# Replacing residues in a nanobody against a Paenibacillus dUTPase-like protein

The target is a dUTPase-like domain-containing protein from Paenibacillus.

Target sequence: MSVFRLEAAPYTKVDSRYIESVDLTVSNIGAEPYEMLIHGYKPEGVFHVGLIHVPVGAVMSIPGLMTQYSSFGLLLVTNYHTFHTTGITAHVKNHGAVVAVFTQEDFTRMH

Starting nanobody sequence: QVQLQESGGGLVQAGGSLRLSCAASGSIVSIILAGWYRQAPGKQRELVAHSFEDIGAQYADSVKGRFTISRDNAKNTVYLQMNSLKPEDTAVYYCNAFMLNGDKRMPQYWGQGTQVTVSS

Predicted structure:
């Protein structure tokens, strides 16, 4: 099991004041398919809960996660040890334009 | 077959406390993401708290500082300690969890709910 978390707040490295939405891309560069739980949460509530299947060599797209300038968290959990085989790209957007890009190195690795 | 069973709900005076329990039973390897949700009559279900395995907890702003989520992995049980209860906390409380099962899949489970009623 692997756990990745990205958190955004005002006046932090991931500055939620400039983030209207997030587009996620998940890539499997390993030899085994896996499942990924994607959990998006804000103080106002959960804005995303999804379980996806990620085939070998696949690039999965989860666009349009609406965070609406609020503090938020993104939790990504896989059912296998995938720290070395999971690529993550988060394009954070404001008014339809990408204002920053975060990768798996920018997520806190937990467990 | 995995089941979640809530307990500990009831009627309490404003300012009082309750402790909710959520026991998981069946063929479980581990609890991954566990949470408490609540739904008041005529309202949408909302997140109250969620707990990640070994990383701490997150809370809705409306309960922060009053509620504490915890877990006992040996008992496959998740708790919600609710202090300083207000009438606005009146709702059905649901346990939710994603669990790693013996087949290495991560299905989601919901409990049946437990009623919490806070009187003035």
């Amino acid at each position: 099991m692997s756990v990745f978390r990205l958190e955004a707040a005002p006046y932090t490295k991931v500055d939620s004041r400039y983030i209207e939405s997030v587009d996620l891309t998940v890539s499997n560069i390993g030899a085994e398919p896996y499942e990924m739980l994607i959990h998006g949460y804000k103080p106002e509530g959960v804005f995303h809960v999804g379980l996806i299947h990620v085939p070998v060599g696949a690039v999965m797209s989860i666009p349009g996660l609406m965070t609406q300038y609020s503090s938020f968290g993104l939790l990504l959990v896989t059912n296998y040890h995938t720290f070395h085989t999971t690529g993550i790209t988060a394009h954070v957007k404001n008014h339809g334009a990408v204002v920053a890009v975060f990768t798996q190195e920018d997520f806190t690795r937990m467990h | 077959q995995v089941q979640l069973q809530e307990s500990g709900g009831g009627l309490v005076q404003a300012g009082g406390s309750l402790r909710l329990s959520c026991a998981a039973s069946g063929s479980i390897v581990s609890i991954i993401l566990a949470g408490w949700y609540r739904q008041a009559p005529g309202k949408q279900r909302e997140l109250v708290a969620h707990s990640f395995e070994d990383i701490g907890a997150q809370y809705a702003d409306s309960v922060k500082g009053r509620f504490t989520i915890s877990r006992d992995n040996a008992k496959n049980t998740v708790y919600l300690q609710m202090n300083s209860l207000k009438p606005e906390d009146t709702a059905v409380y649901y346990c939710n969890a994603f669990m790693l099962n013996g087949d290495k899949r991560m299905p989601q489970y919901w409990g049946q709910g437990t009623q919490v009623t806070v009187s003035s």

All structures and binding effects described here are predicted by a model, and none is an experimental measurement.

## Trial 1: p.Met106Tyr

Tyrosine replaces the binder's CDR3 Met106, which makes a backbone hydrogen bond to target Glu35 and nestles among Glu35, Met36, Leu37, Leu51, Val77 and Thr78. The modelled interaction gets far weaker, so the starting design stays. The model cannot place the variant reliably. A rigid ring probably does not fit this largely nonpolar site as flexible methionine does.

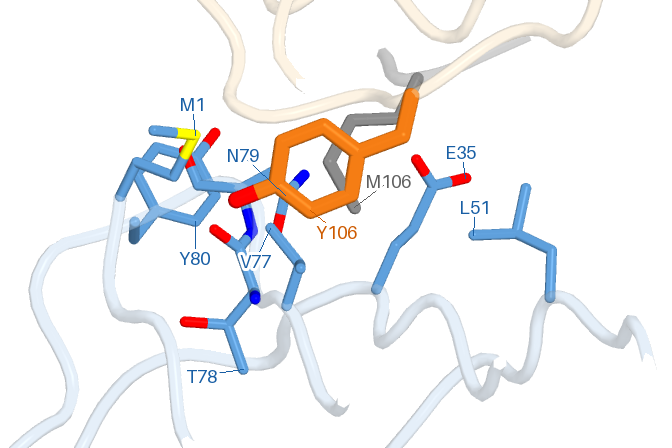
Replacement p.Met106Tyr is laid onto the earlier pose, with the old side chain gray, the new one orange, and target residues including Glu35, Leu51 and Val77 blue. These views use one predicted model apiece and draw its polar contacts as dashes; only those that persist from model to model count as bonds in the text.

## Trial 2: p.Asn101Thr

Asn101 in CDR3, which has no lasting contact with the target, becomes threonine. By the model, the variant is more likely to bind, and it becomes the best design so far. Thr101 has no steady partner either, but binder Leu33, His50 and Ile55 gain contacts with target Val49, Val46 and Tyr41, respectively. The branched threonine may act indirectly by shaping the loop.

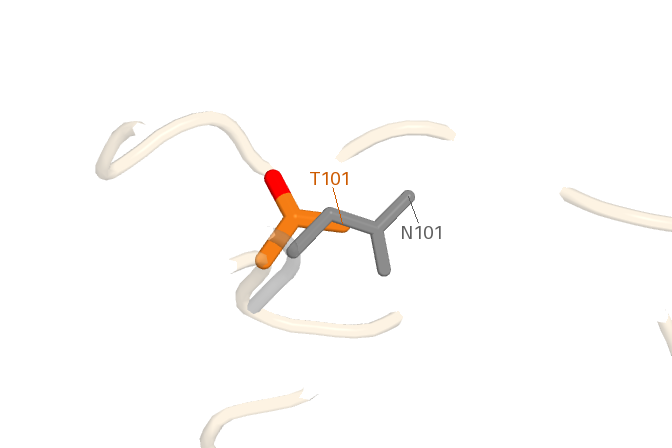
Replacement p.Asn101Thr has no target residue near enough to be drawn.

## Trial 3: p.Phe52Tyr and p.Phe98Ile

CDR2 Phe52, lying against target Val3, Leu75 and Val77, becomes tyrosine, while CDR3 Phe98, against target Leu37, Val49 and Leu51, becomes isoleucine. Predicted binding is much weaker, and both replacements are dropped. Tyr52 retains only Val3, and Ile98 only Leu37. Lost hydrophobic packing is the likely cause, though this trial cannot divide the blame.

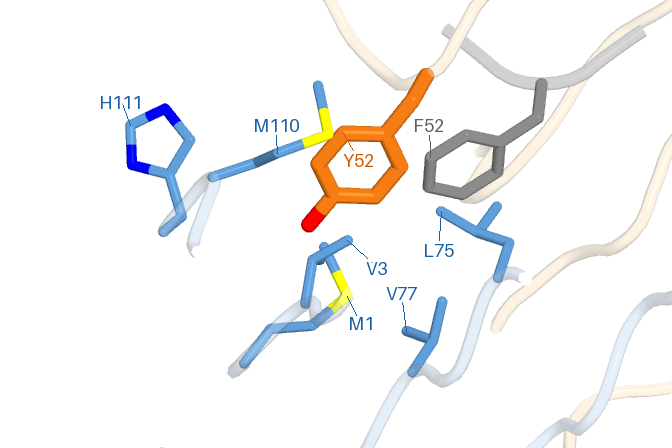
Replacement p.Phe52Tyr appears with target residues including Val3, Leu75 and Val77.

## Trial 4: p.Leu33Ile

Isoleucine takes the place of CDR1 Leu33, which touches target Leu37, His39 and Val49. The modelled interaction is about as strong as before, and leucine stays. Ile33 trades Val49 for target Leu75, while binder Phe52 trades target Val77 for Tyr41. These exchanges may roughly cancel.

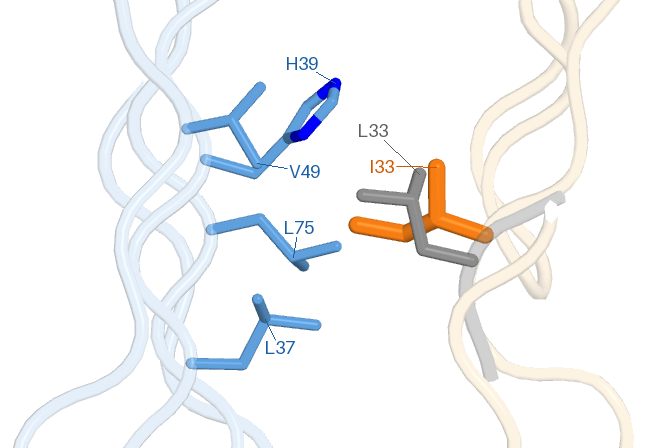
Target Leu37, His39, Val49 and Leu75 are drawn around p.Leu33Ile.

## Trial 5: p.Ile55Trp and p.Lys104Thr

CDR2 Ile55, resting on target Arg5 and Tyr41, becomes tryptophan. CDR3 Lys104, which touches target Tyr80 and makes a backbone hydrogen bond to Asn79, becomes threonine. The model finds binding about equally likely, so neither is kept. Trp55 meets target Val3, Leu75 and Met110 instead, and Thr104 holds the backbone bond but loses Tyr80. The packing seems to move without improving.

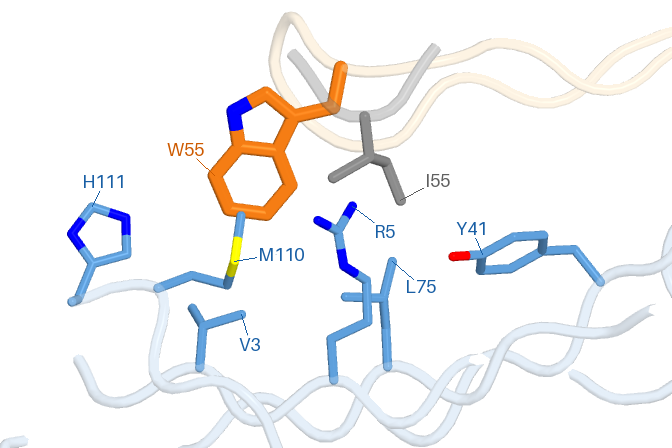
Replacement p.Ile55Trp is shown with target residues including Val3, Arg5, Tyr41, Leu75 and Met110.

## Trial 6: p.Ile32Ser and p.Asp54Ala

Serine replaces CDR1 Ile32, which sits against target Met1 and Val77, and alanine replaces CDR2 Asp54, which grazes target Met110. This pair is far less likely to bind, by the model, and is discarded. Ala54 settles against Met110, but Ser32 only brushes the target, and binder Met106 loses its packing with target Glu35 and Met36. Small, polar serine plausibly covers this nonpolar spot poorly, although its effect is not isolated.

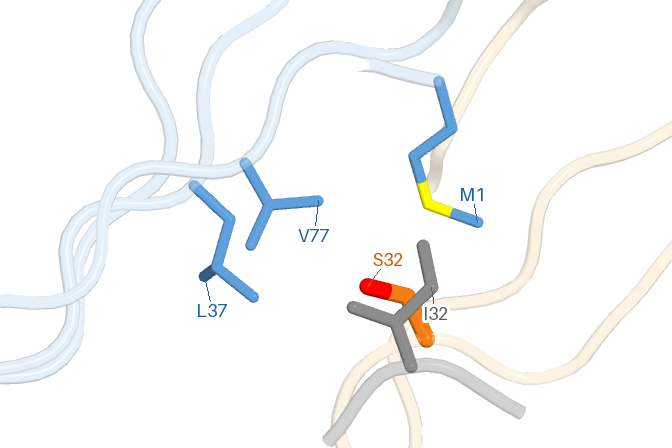
Replacement p.Ile32Ser appears beside target Met1, Leu37 and Val77.

## Trial 7: p.Leu33His and p.Glu53Leu

CDR1 Leu33, in contact with target Leu37, His39 and Val49, becomes histidine, and CDR2 Glu53, just reaching target Met1, becomes leucine. Little changes in predicted strength, and neither is adopted. His33 hydrogen-bonds to His39 but gives up its nonpolar partners. Leu53 meets target Val3 and Leu75, while binder Phe52 leaves target Leu75 and Val77. Gains and losses appear to balance.

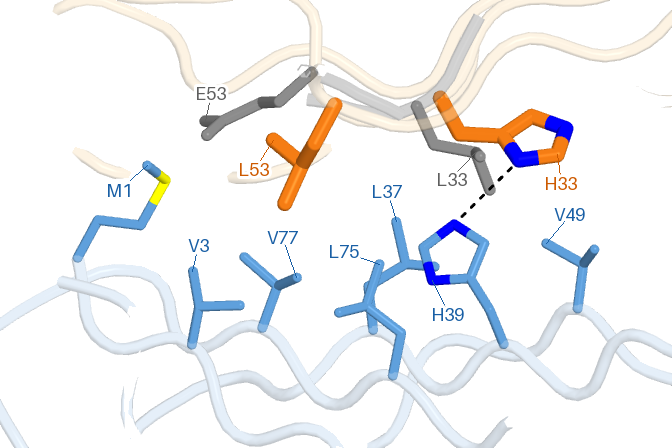
Replacements p.Leu33His and p.Glu53Leu are drawn with target residues including Val3, Leu37, His39 and Leu75.

## Trial 8: p.Ile32Val

CDR1 Ile32, against target Met1 and Val77, is shortened to valine. The modelled interaction gets stronger, making this the best design so far. Val32 keeps both partners, and binder Met106 stops packing against target Glu35. The contacts do not explain the gain, though a smaller nonpolar group may fit more easily.

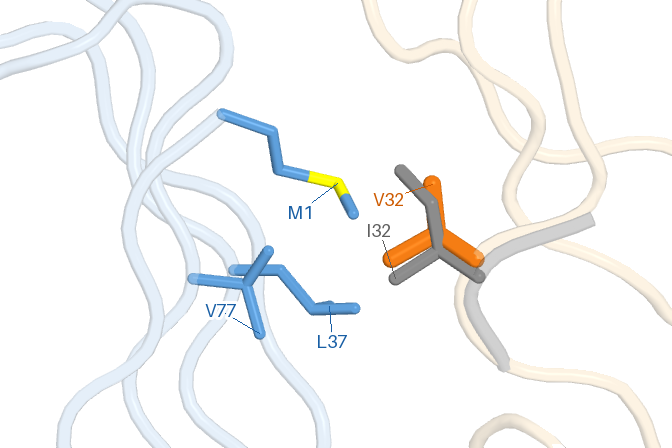
Target Met1, Leu37 and Val77 are shown with p.Ile32Val.

## Trial 9: p.Leu100Lys

Lysine replaces CDR3 Leu100, which leans on target Asn79. Binding becomes far less likely in the model, so leucine remains. Lys100 only skims target Met1 and Asn79, and binder Met106 loses target Val77. The charged side chain probably prefers water and supports the loop less well.

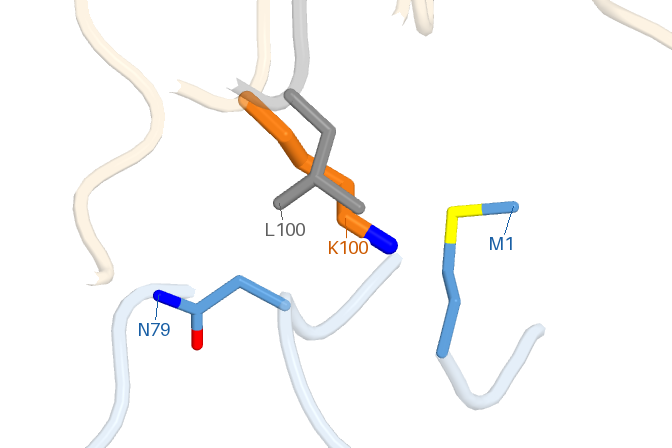
Replacement p.Leu100Lys appears with target Met1 and Asn79.

## Trial 10: p.Phe98Gly

CDR3 Phe98, here covering target Leu37 and Val49, becomes glycine. The result is a far weaker modelled interaction, and phenylalanine is retained. No dependable bound arrangement emerges. Removing the ring probably leaves a hydrophobic gap, and glycine may also loosen the loop.

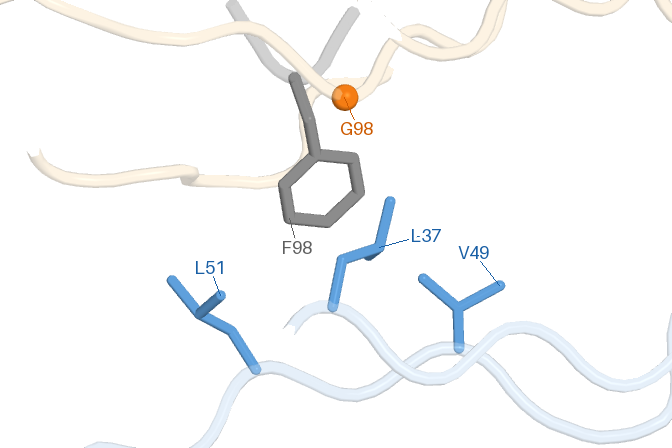
Replacement p.Phe98Gly is shown with target Leu37, Val49 and Leu51.

## Trial 11: p.Lys104Tyr

CDR3 Lys104, with its backbone bond to target Asn79 and its contact with Tyr80, becomes tyrosine. By the model, the variant is about as likely to bind, and it is not kept. Tyr104 preserves both interactions. The hydrogen bond involves backbone, which may explain why different side chains serve here.

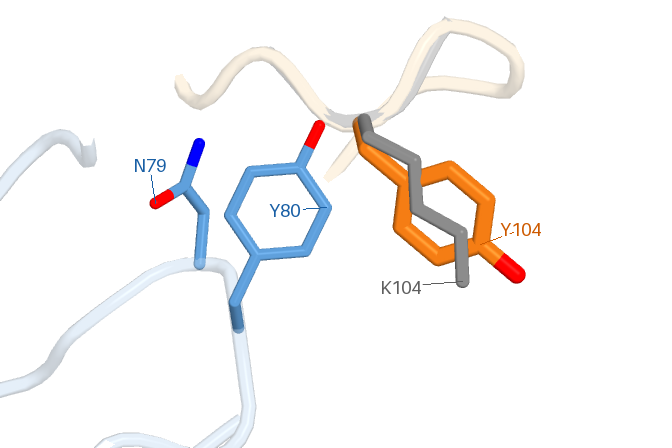
Target Asn79 and Tyr80 are drawn beside p.Lys104Tyr.

## Trial 12: p.Pro107Ala

Alanine replaces CDR3 Pro107, which has no consistent target partner. The modelled interaction strengthens, and Ala107 joins the best design so far. It makes only glancing contact with target Leu51, so the benefit may come from freeing the backbone next to binder Met106.

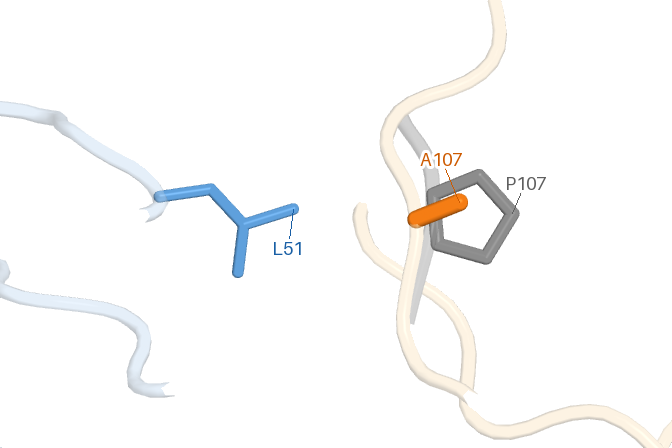
Replacement p.Pro107Ala appears with target Leu51.

## Trial 13: p.Leu33Ile

CDR1 Leu33, still against target Leu37, His39 and Val49, again becomes isoleucine, now in a binder carrying Val32 and Ala107. Predicted binding is weaker, and leucine stays. Ile33 loses Val49, and binder Leu47, His50 and Phe52 lose target Val46, Val49 and Val77, respectively. New contacts, including a hydrogen bond from binder Glu53 to target His111, apparently do not compensate. A replacement that is neutral in one background can be costly in another.

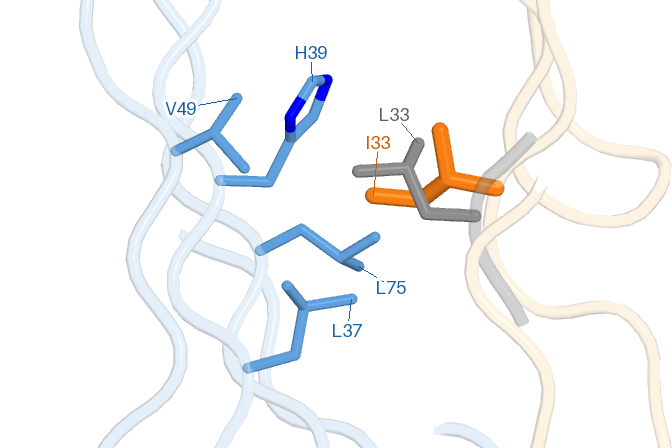
Replacement p.Leu33Ile is shown among target Leu37, His39, Val49 and Leu75.

## Trial 14: p.Leu100Trp

CDR3 Leu100, resting on target Asn79, is enlarged to tryptophan. The model rates the variant less likely to bind, and it is set aside. Trp100 reaches target Met1 and Thr78 as well as Asn79, so lost contact is not the explanation. Its bulk may strain the loop.

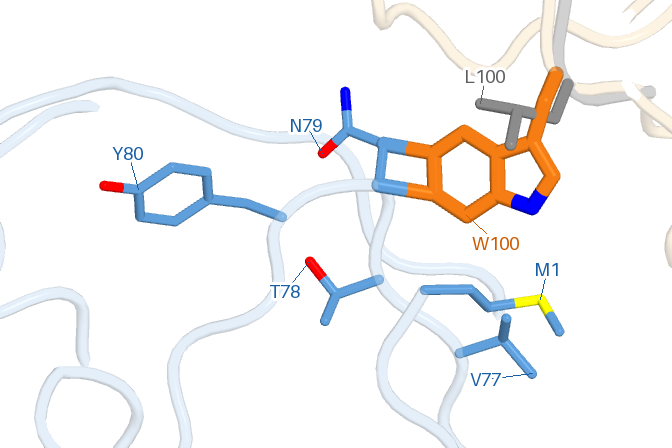
Target Met1, Val77, Thr78, Asn79 and Tyr80 are drawn with p.Leu100Trp.

## Trial 15: p.Phe98Ser

Serine replaces CDR3 Phe98, which spans target Leu37, Val49 and Leu51. The modelled interaction weakens sharply, and the replacement is rejected. Ser98 reaches only Leu37. Together with the glycine result, this suggests that the patch needs a large hydrophobic cover, and the paired isoleucine trial is consistent with that.

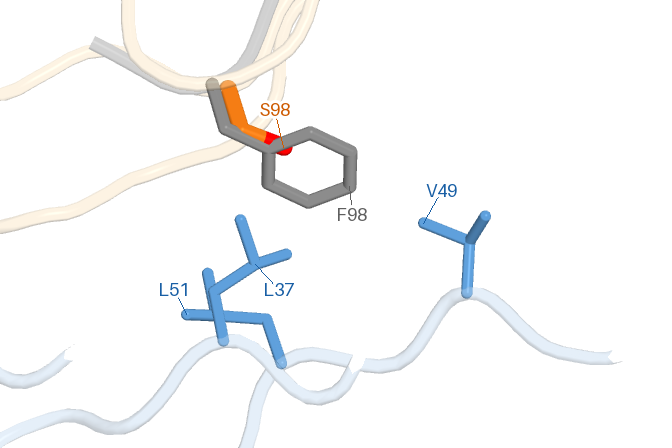
Replacement p.Phe98Ser appears with target Leu37, Val49 and Leu51.

## Trial 16: p.Phe52Val

CDR2 Phe52, against target Val3, Leu75 and Val77, shrinks to valine. Predicted strength is essentially unchanged, and phenylalanine stays. Val52 touches target His39 instead, while binder Ile55 picks up target Leu75 and binder Val32 gains target Leu37. Neighbors seem able to make up for this ring.

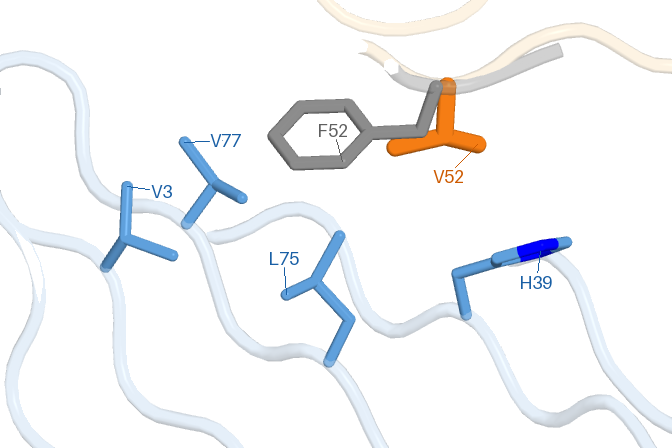
Replacement p.Phe52Val is shown with target Val3, His39, Leu75 and Val77.

## Trial 17: p.Gly56Pro and p.Lys104Asn

CDR2 Gly56, without a stable target contact, becomes proline, and CDR3 Lys104, with its backbone bond to target Asn79, becomes asparagine. The pair is more likely to bind, by the model, and both are kept. Asn104 holds the bond and adds packing against target Tyr80, while Pro56 gains no partner. Binder Glu53 now hydrogen-bonds to target His111, and binder Ile55 reaches target Leu75. Proline may stiffen CDR2 helpfully, but neither replacement can be credited alone.

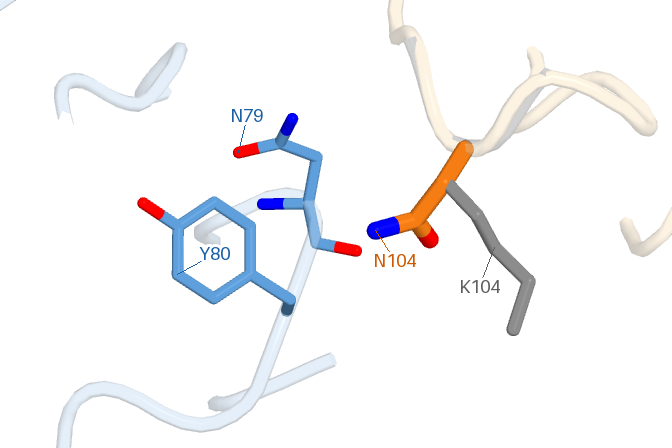
Target Asn79 and Tyr80 appear beside p.Lys104Asn.

## The final design

The overall best design carries p.Ile32Val, p.Gly56Pro, p.Asn101Thr, p.Lys104Asn and p.Pro107Ala. Its modelled interaction is far stronger than that of the starting design, and its interface is predicted with confidence.

Final sequence: QVQLQESGGGLVQAGGSLRLSCAASGSIVSIVLAGWYRQAPGKQRELVAHSFEDIPAQYADSVKGRFTISRDNAKNTVYLQMNSLKPEDTAVYYCNAFMLTGDNRMAQYWGQGTQVTVSS

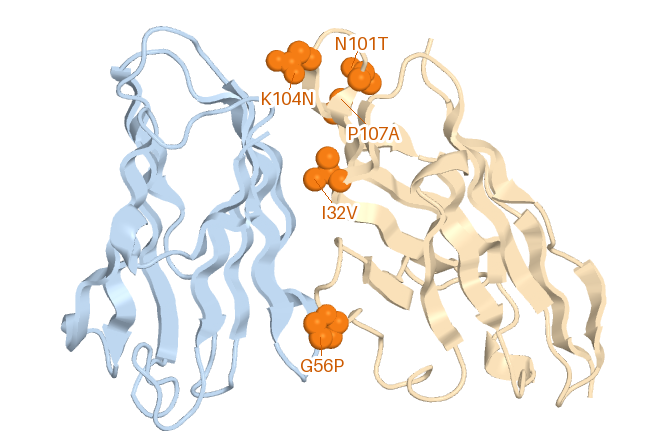
The final complex is shown with the target pale blue, the binder pale orange, and the side chains that differ from the start as orange spheres.

## What this target wants from a binder

The predictions favor hydrophobic cover over the target's strands. In CDR3, that means aromatic Phe98 over target Leu37, Val49 and Leu51, flexible Met106 beside target Met36, Leu37 and Leu51, and medium-sized Leu100 against target Asn79. In CDR1, they favor compact Val32 against target Met1 and Val77, and Leu33 across target Leu37, His39 and Val49.

Polar contacts complete the modelled interface. Binder Arg105 forms a salt bridge with target Glu35, though no trial tests it. Binder Glu53 bonds to target His111, and binder position 104 keeps its backbone bond to target Asn79 with every side chain tried. Binder position 52 accepts either phenylalanine or valine, and loop positions with little direct contact also matter, with threonine favored at 101 and alanine at 107.

In the binder, the predictions argue against small residues at 98, tyrosine at 106, and lysine or tryptophan at 100. Isoleucine at 33 is neutral at best, and serine at 32 is suspect, although it is tried only as part of a pair.